The target is a lysozyme inhibitor LprI N-terminal domain-containing protein from Undibacterium, possibly a single domain of it, and the binder is a 70-residue minibinder. All structures and binding effects here are model predictions, and experiments might show something different.

Target sequence: MKLNSLFIRAVWCCVAVYPAQWSYAGEQPDELKIIAVQVHAMDTQYPVNSIHTNEEAESIVTQSEALQQRLQNWYVSAERHCYDLFFVNNCLKQIKIDRRQYLPTLQRMEIEAKAVQRQLRIIARDQELAQKQTK

Starting design: SPAAKKFSQLVQQFLELLAKYKAKKDDDEEEKAEIKAMMKELLEELEKMVEGGLDEAAKPAVEIVKELLQ

Co-folded model of the target and the binder:
Amino acid sequence: MKLNSLFIRAVWCCVAVYPAQWSYAGEQPDELKIIAVQVHAMDTQYPVNSIHTNEEAESIVTQSEALQQRLQNWYVSAERHCYDLFFVNNCLKQIKIDRRQYLPTLQRMEIEAKAVQRQLRIIARDQELAQKQTK
Amino acid sequence: SPAAKKFSQLVQQFLELLAKYKAKKDDDEEEKAEIKAMMKELLEELEKMVEGGLDEAAKPAVEIVKELLQ
């Protein structure tokens, strides 16, 4: 019975290693980099106060919301991975730093884009009202 | 700016190629090598644009593209 327990523990160790190998397939390290390069590209294209058209604003809102969701999904997955490590707290601290690296830029662009959309809707409504009054 | 818009478009093209590269099976080595060569060409163009005086925000993007290509 103790020999069988020892063999069962060895099998469990192999099974535990097997899931860990499966989870390191490289998708997670590349995922943050893929998000980050898109954030930097958007920041290059749309620095502070550079959004002017409805077309630009619609594109930025769509992209920023998608990247924020993608970053959150990455964060949840990265957090679960941290609990598999020996240095859990150092891992948790690092992923919070990584998220903070990109999240404020996305939020800034979304806020600015939505403000532009509101301004353009107000202008369009005022123009429609003015047109009705001239008739 | 037109240069910043082109930079962003090239980054998107790079990411599309990266996704195609990862989706190819290991037995498609010739096609994977062709895709990776196209990705290297995009990196060279991105580097030229940064050397040409694009905004400081573009430099981190190029470094990340280099890391993704490795």

The binder lays its first and third helices against a helical stretch of the target running from D30 to Q45. In the middle, the binder's V11, L15, L18, I64 and L68 cover a nonpolar patch built around the target's I34, A36, V37 and A41. At one end, binder K22 and E67 form salt bridges with target D30 and K33. At the other, binder S8 hydrogen-bonds to target Q45, and the backbone of A58 to target T44. Every edit below is to the binder, and each design is compared with its parent, the best design up to that point.

## Design 1: K5S and L15Q

In the parent, K5 rests against the target's Q45, and L15 covers I34, V37 and Q38. The edits are predicted to weaken binding sharply and are dropped. The binder has no reliable placement. A polar glutamine is probably a poor cover for I34 and V37, though K5S may contribute.

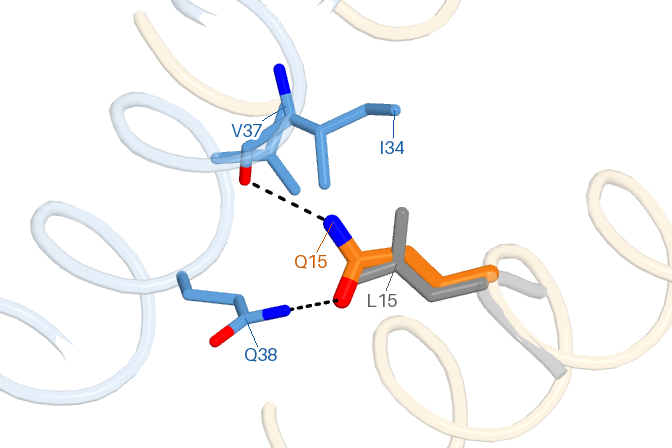
L15Q beside target I34, V37 and Q38, with the old side chain gray, the new one orange and the target's residues blue. These views use one predicted model apiece and draw its polar contacts as dashes; the text follows the consensus of the predictions, so the two can differ.

## Design 2: V11G and L15W

V11 sits on the target's V37 and A41, next to the patch under L15. Predicted affinity is about the same, and the parent stays. The pose changes, however: W15 lies against target V15, Y18 and W22, while G11 only grazes W12 and W22. Since the binder has moved to another greasy surface, this is no evidence that the original site tolerates either edit.

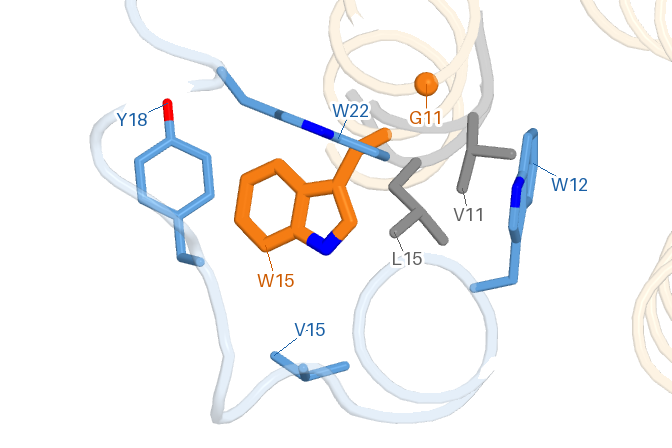
L15W and V11G with target W12, V15, Y18 and W22, the old binder overlaid on the new pose.

## Design 3: A57S and V65I

A57 touches the target's D43 and T44, and V65 hardly reaches V37. The modelled interface improves, and both edits carry forward. S57 stays against D43 and adds a hydrogen bond to T44, while I65 now packs against V37. A small hydroxyl plausibly suits the polar edge and an extra carbon the nonpolar center, but their shares cannot be separated.

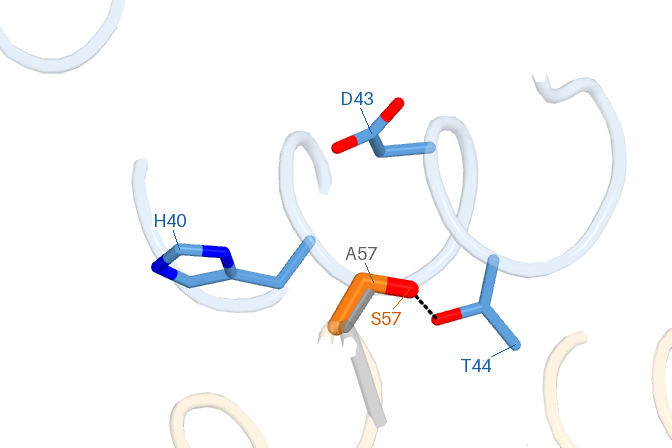
A57S with target H40, D43 and T44.

## Design 4: A4I and I64V

A4 contacts the target's T44, and I64 lies across K33, A36 and V37. Predicted affinity is lower, so the parent is kept. I4 reaches Q45 as well as T44, and V64 retains its partners. Elsewhere, L15 leaves target I34, and the hydrogen bonds from S57 and A58 to T44 give way to one from the S57 backbone. Extra bulk at the edge or less in the center may shift how the helices sit.

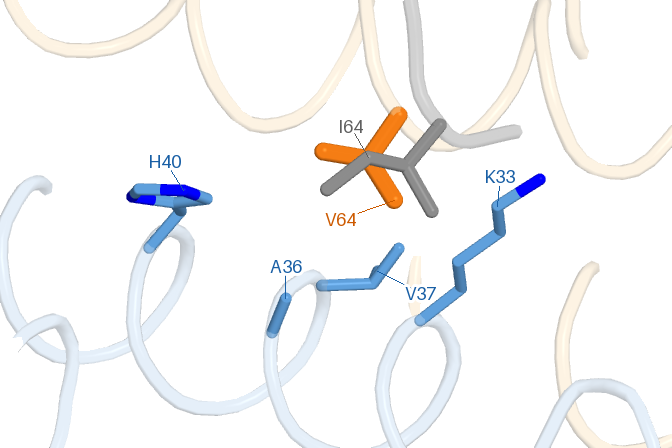
I64V with target K33, A36, V37 and H40.

## Design 5: E67A and L68Y

E67 pairs with the target's K33, and L68 nestles against D30, K33 and I34. The modelled interface deteriorates badly, and neither edit is retained. No dependable pose emerges. Alanine cannot make the salt bridge and tyrosine may be too large for the leucine's space, so either could be responsible.

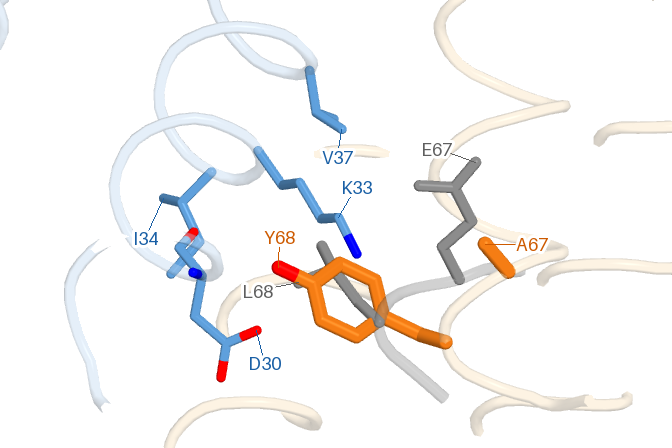
L68Y and E67A with target D30, K33, I34 and V37.

## Design 6: K5A and S57F

K5 only brushes the target's Q45 in this parent, while S57 touches D43 and hydrogen-bonds to T44. These edits are predicted to weaken binding and are set aside. A5 remains marginal, and F57 lies on D43 and T44 without the hydrogen bond. The likelier cause is an aromatic ring replacing a hydroxyl among polar neighbors.

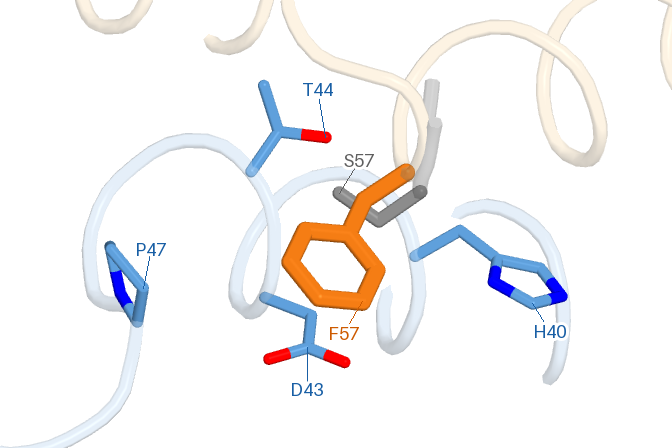
S57F with target H40, D43, T44 and P47.

## Design 7: K22L and I65V

K22 forms a salt bridge with the target's D30, and I65 packs against V37. Predicted affinity falls, leaving the parent in place. L22 finds no lasting partner, and V65 again scarcely reaches V37. The design gives up both a charge pair and some nonpolar packing, and either loss could account for the decline.

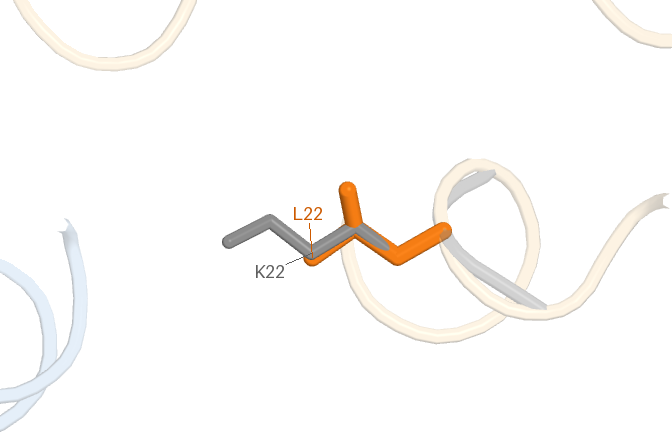
K22L with the old binder overlaid on the new pose and no target residue near enough to draw.

## Design 8: L15V and I64N

L15 covers the target's I34, V37 and Q38, and I64 meets V37 from the other helix, along with K33 and A36. Predicted affinity is far lower, and the design is discarded. It has no trustworthy pose. Shortening one side chain and making the other polar probably strips the central patch of cover from both sides.

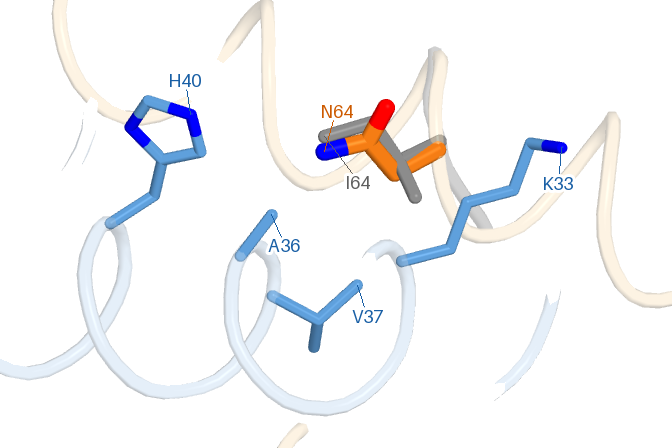
I64N with target K33, A36, V37 and H40.

## Design 9: L18Y and M49L

L18 touches the target's I34, whereas M49, in the second helix, has no steady contact with the target. The pair is predicted to strengthen binding, and this design becomes the parent. Y18 keeps I34 and extends to D30, where it packs and forms a hydrogen bond. Binder F7 now meets target A41 and L54 meets T44, while K22 no longer packs against D30. The ring may help by spanning more surface, though L49, still without a target contact, could act by adjusting the binder's fold.

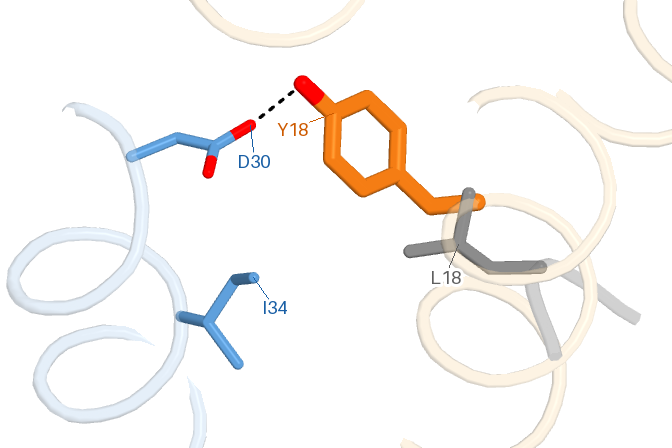
L18Y with target D30 and I34.

## Design 10: S57L and I64Q

S57 hydrogen-bonds to the target's T44 beside D43, and I64 covers K33, A36 and V37. The modelled interface deteriorates severely, so the parent stands. The model cannot place this binder with confidence. The likely trouble is mismatched chemistry at both sites, with a greasy side chain at the polar edge and an amide over the nonpolar center.

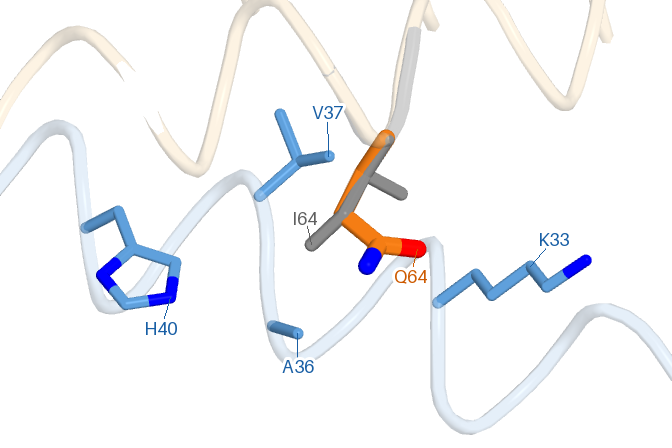
I64Q with target K33, A36, V37 and H40, the variant overlaid on the parent's pose.

## Design 11: L54F and I65V

L54, in a loop, leans on the target's T44, and I65 on V37. Predicted affinity drops steeply, and both edits are left behind. F54 still touches T44, but V65 nearly loses V37. Binder L15 gains contact with V37 and D55 with T44, while F7 leaves A41, S57 leaves D43 and the A58 backbone bond to T44 breaks. The larger ring may unsettle this end of the interface, compounding thinner packing at 65.

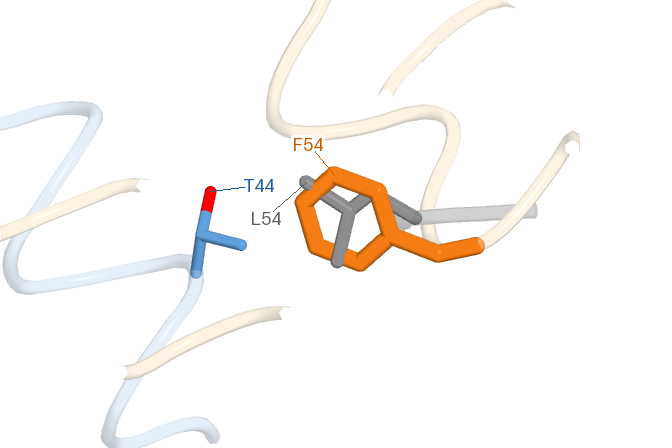
L54F with target T44.

## Design 12: A61P and I64Y

A61 lies just within reach of the target's V37 and H40, a turn from I64 on K33, A36 and V37. This combination is predicted to weaken binding greatly and is not kept. No convincing pose is found. Proline within the third helix could distort it, and tyrosine may overfill the space that isoleucine occupies.

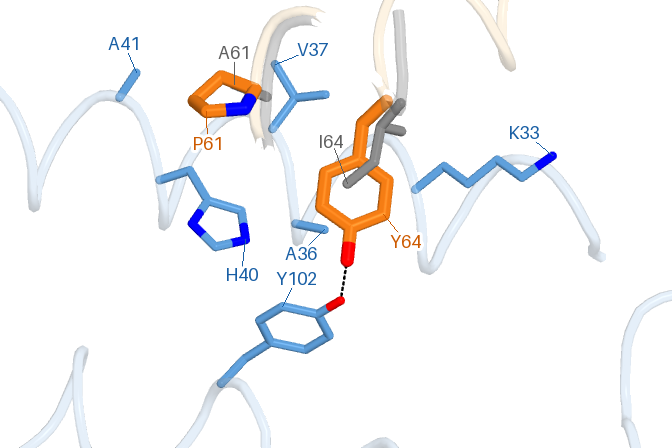
I64Y and A61P with target K33, A36, V37, H40, A41 and Y102.

## Design 13: K5A and Y18F

K5 skims the target's Q45, and Y18 contacts I34 and D30, hydrogen-bonding to the latter. Predicted affinity is essentially unchanged, and the parent remains. A5 is equally peripheral, and F18 holds I34 but loses D30. Binder L54 and S57 also stop packing against T44 and D43. The tyrosine's hydrogen bond therefore seems dispensable, and the tolerance of K5A here points toward S57F as the problem in design 6.

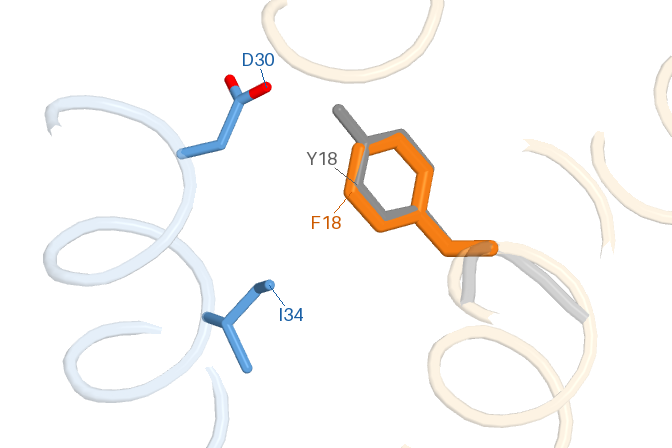
Y18F with target D30 and I34, the old binder overlaid on the new pose.

## Design 14: V11A and A58Y

V11 covers the target's V37 and A41, while A58 sits against T44 and bonds to it through the backbone. Predicted affinity is much lower, and the edits go no further. The binder's position becomes uncertain. Alanine may leave a gap over the nonpolar patch, and tyrosine may block the close approach that the backbone bond requires.

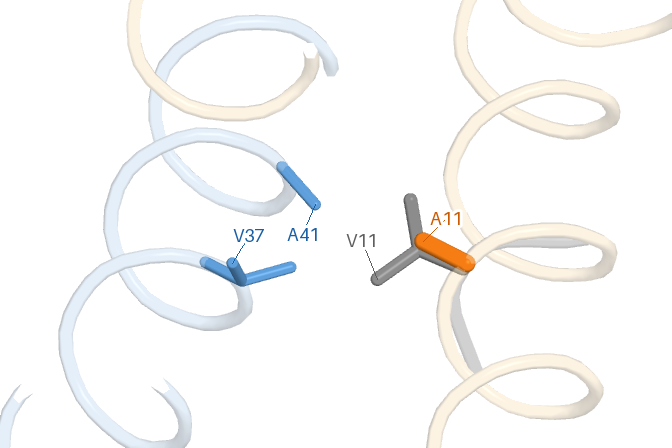
V11A with target V37 and A41, the variant overlaid on the parent's pose.

## Design 15: K6E and E34R

Neither K6, in the binder's first helix, nor E34, in its second, makes steady contact with the target. The modelled interface improves, and this design takes over as parent. E6 and R34 have no steady target partners either, and the only contact change is that A58 stops packing against T44. The contacts do not explain the gain, although the charge reversals might affect the binder's own helices.

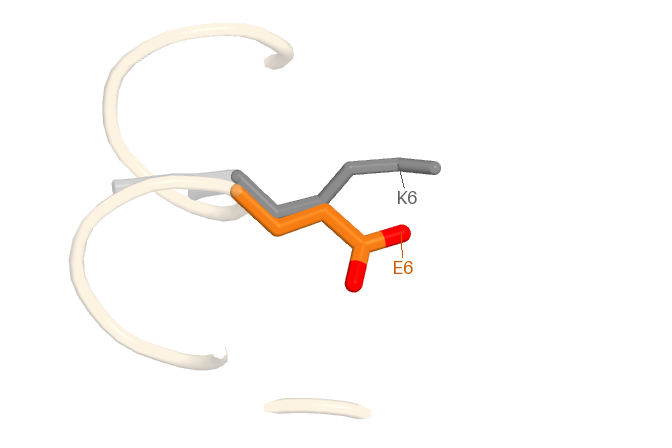
K6E, with no target residue near enough to draw.

## Design 16: K20Q and E63D

K20 and E63, in the first and third helices, both lack a lasting target contact. Predicted affinity holds roughly level, so the parent is retained. Q20 and D63 likewise have no stable partner, consistent with these positions having little direct role in binding.

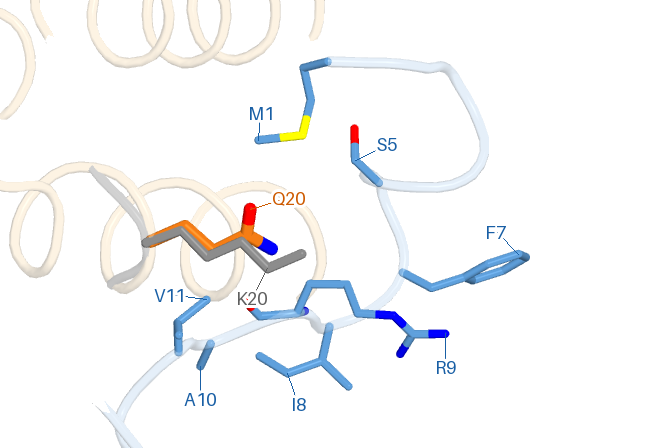
K20Q with target M1, S5, F7, I8, R9, A10 and V11, the old binder overlaid on the new pose.

## Design 17: S8G and P60V

S8 touches and hydrogen-bonds to the target's Q45, and P60 rests on H40. The modelled interface is about as good as before, and the edits are not adopted. G8 nearly loses Q45, while V60 keeps H40. Binder L15 trades I34 for V37, V11 leaves V37, and D55 comes against T44, hydrogen-bonding in place of S57. These new contacts may offset the lost ones.

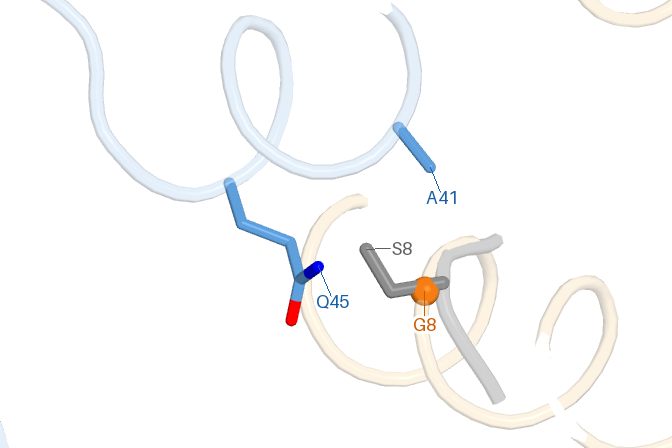
S8G with target A41 and Q45.

## Design 18: L15R and S57D

L15 lies on the target's I34 and Q38, and S57 touches D43 while bonding to T44. The edits are predicted to weaken binding substantially and are rejected. R15 keeps both contacts and hydrogen-bonds to Q38, but sits near the target's positive R70. D57 loses the serine's contacts and lies near the negative D43. Repulsion at these sites probably outweighs the new bond and a contact gained between binder A61 and target V37.

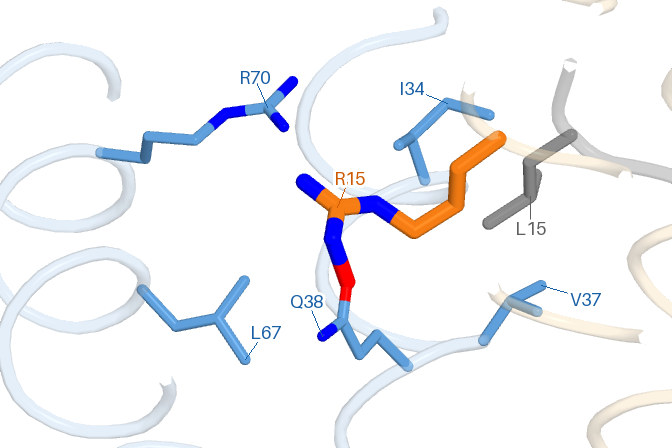
L15R with target I34, V37, Q38, L67 and R70.

## The final design and what the target wants

The best overall is design 15, which adds K6E, L18Y, E34R, M49L, A57S and V65I to the start. Its predicted affinity is far higher than the starting design's, and its interface is modelled with confidence.

Final design: SPAAKEFSQLVQQFLELYAKYKAKKDDDEEEKARIKAMMKELLEELEKLVEGGLDESAKPAVEIIKELLQ

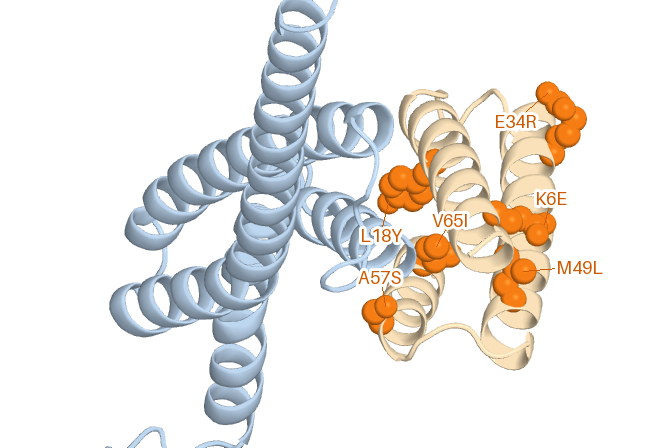
The final complex, with the target pale blue, the binder pale orange and side chains that differ from the start as orange spheres.

Because edits came in pairs, preferences at single positions are inferences. The predictions favor medium-sized aliphatic side chains over the target's I34, A36, V37 and A41, supplied by binder V11, L15, I64, I65 and L68. Isoleucine looks best among the residues tried at 64 and 65. An aromatic ring suits position 18, with tyrosine and phenylalanine faring similarly.

Around this center, the predictions favor keeping binder K22 opposite target D30 and E67 opposite K33. Near the target's D43 and T44, they favor a small, uncharged serine at 57, alanine at 58 with its backbone free to bond to T44, and leucine at 54. Binder positions 5, 8, 20, 60 and 63 appear more forgiving.

The changes to avoid, as modelled, are smaller or polar residues over the central patch, added bulk at 54, 57, 58, 64 or 68, and proline at 61. The predictions also disfavor like charges, whether a positive residue at 15 near the target's R70 or a negative one at 57 near its D43.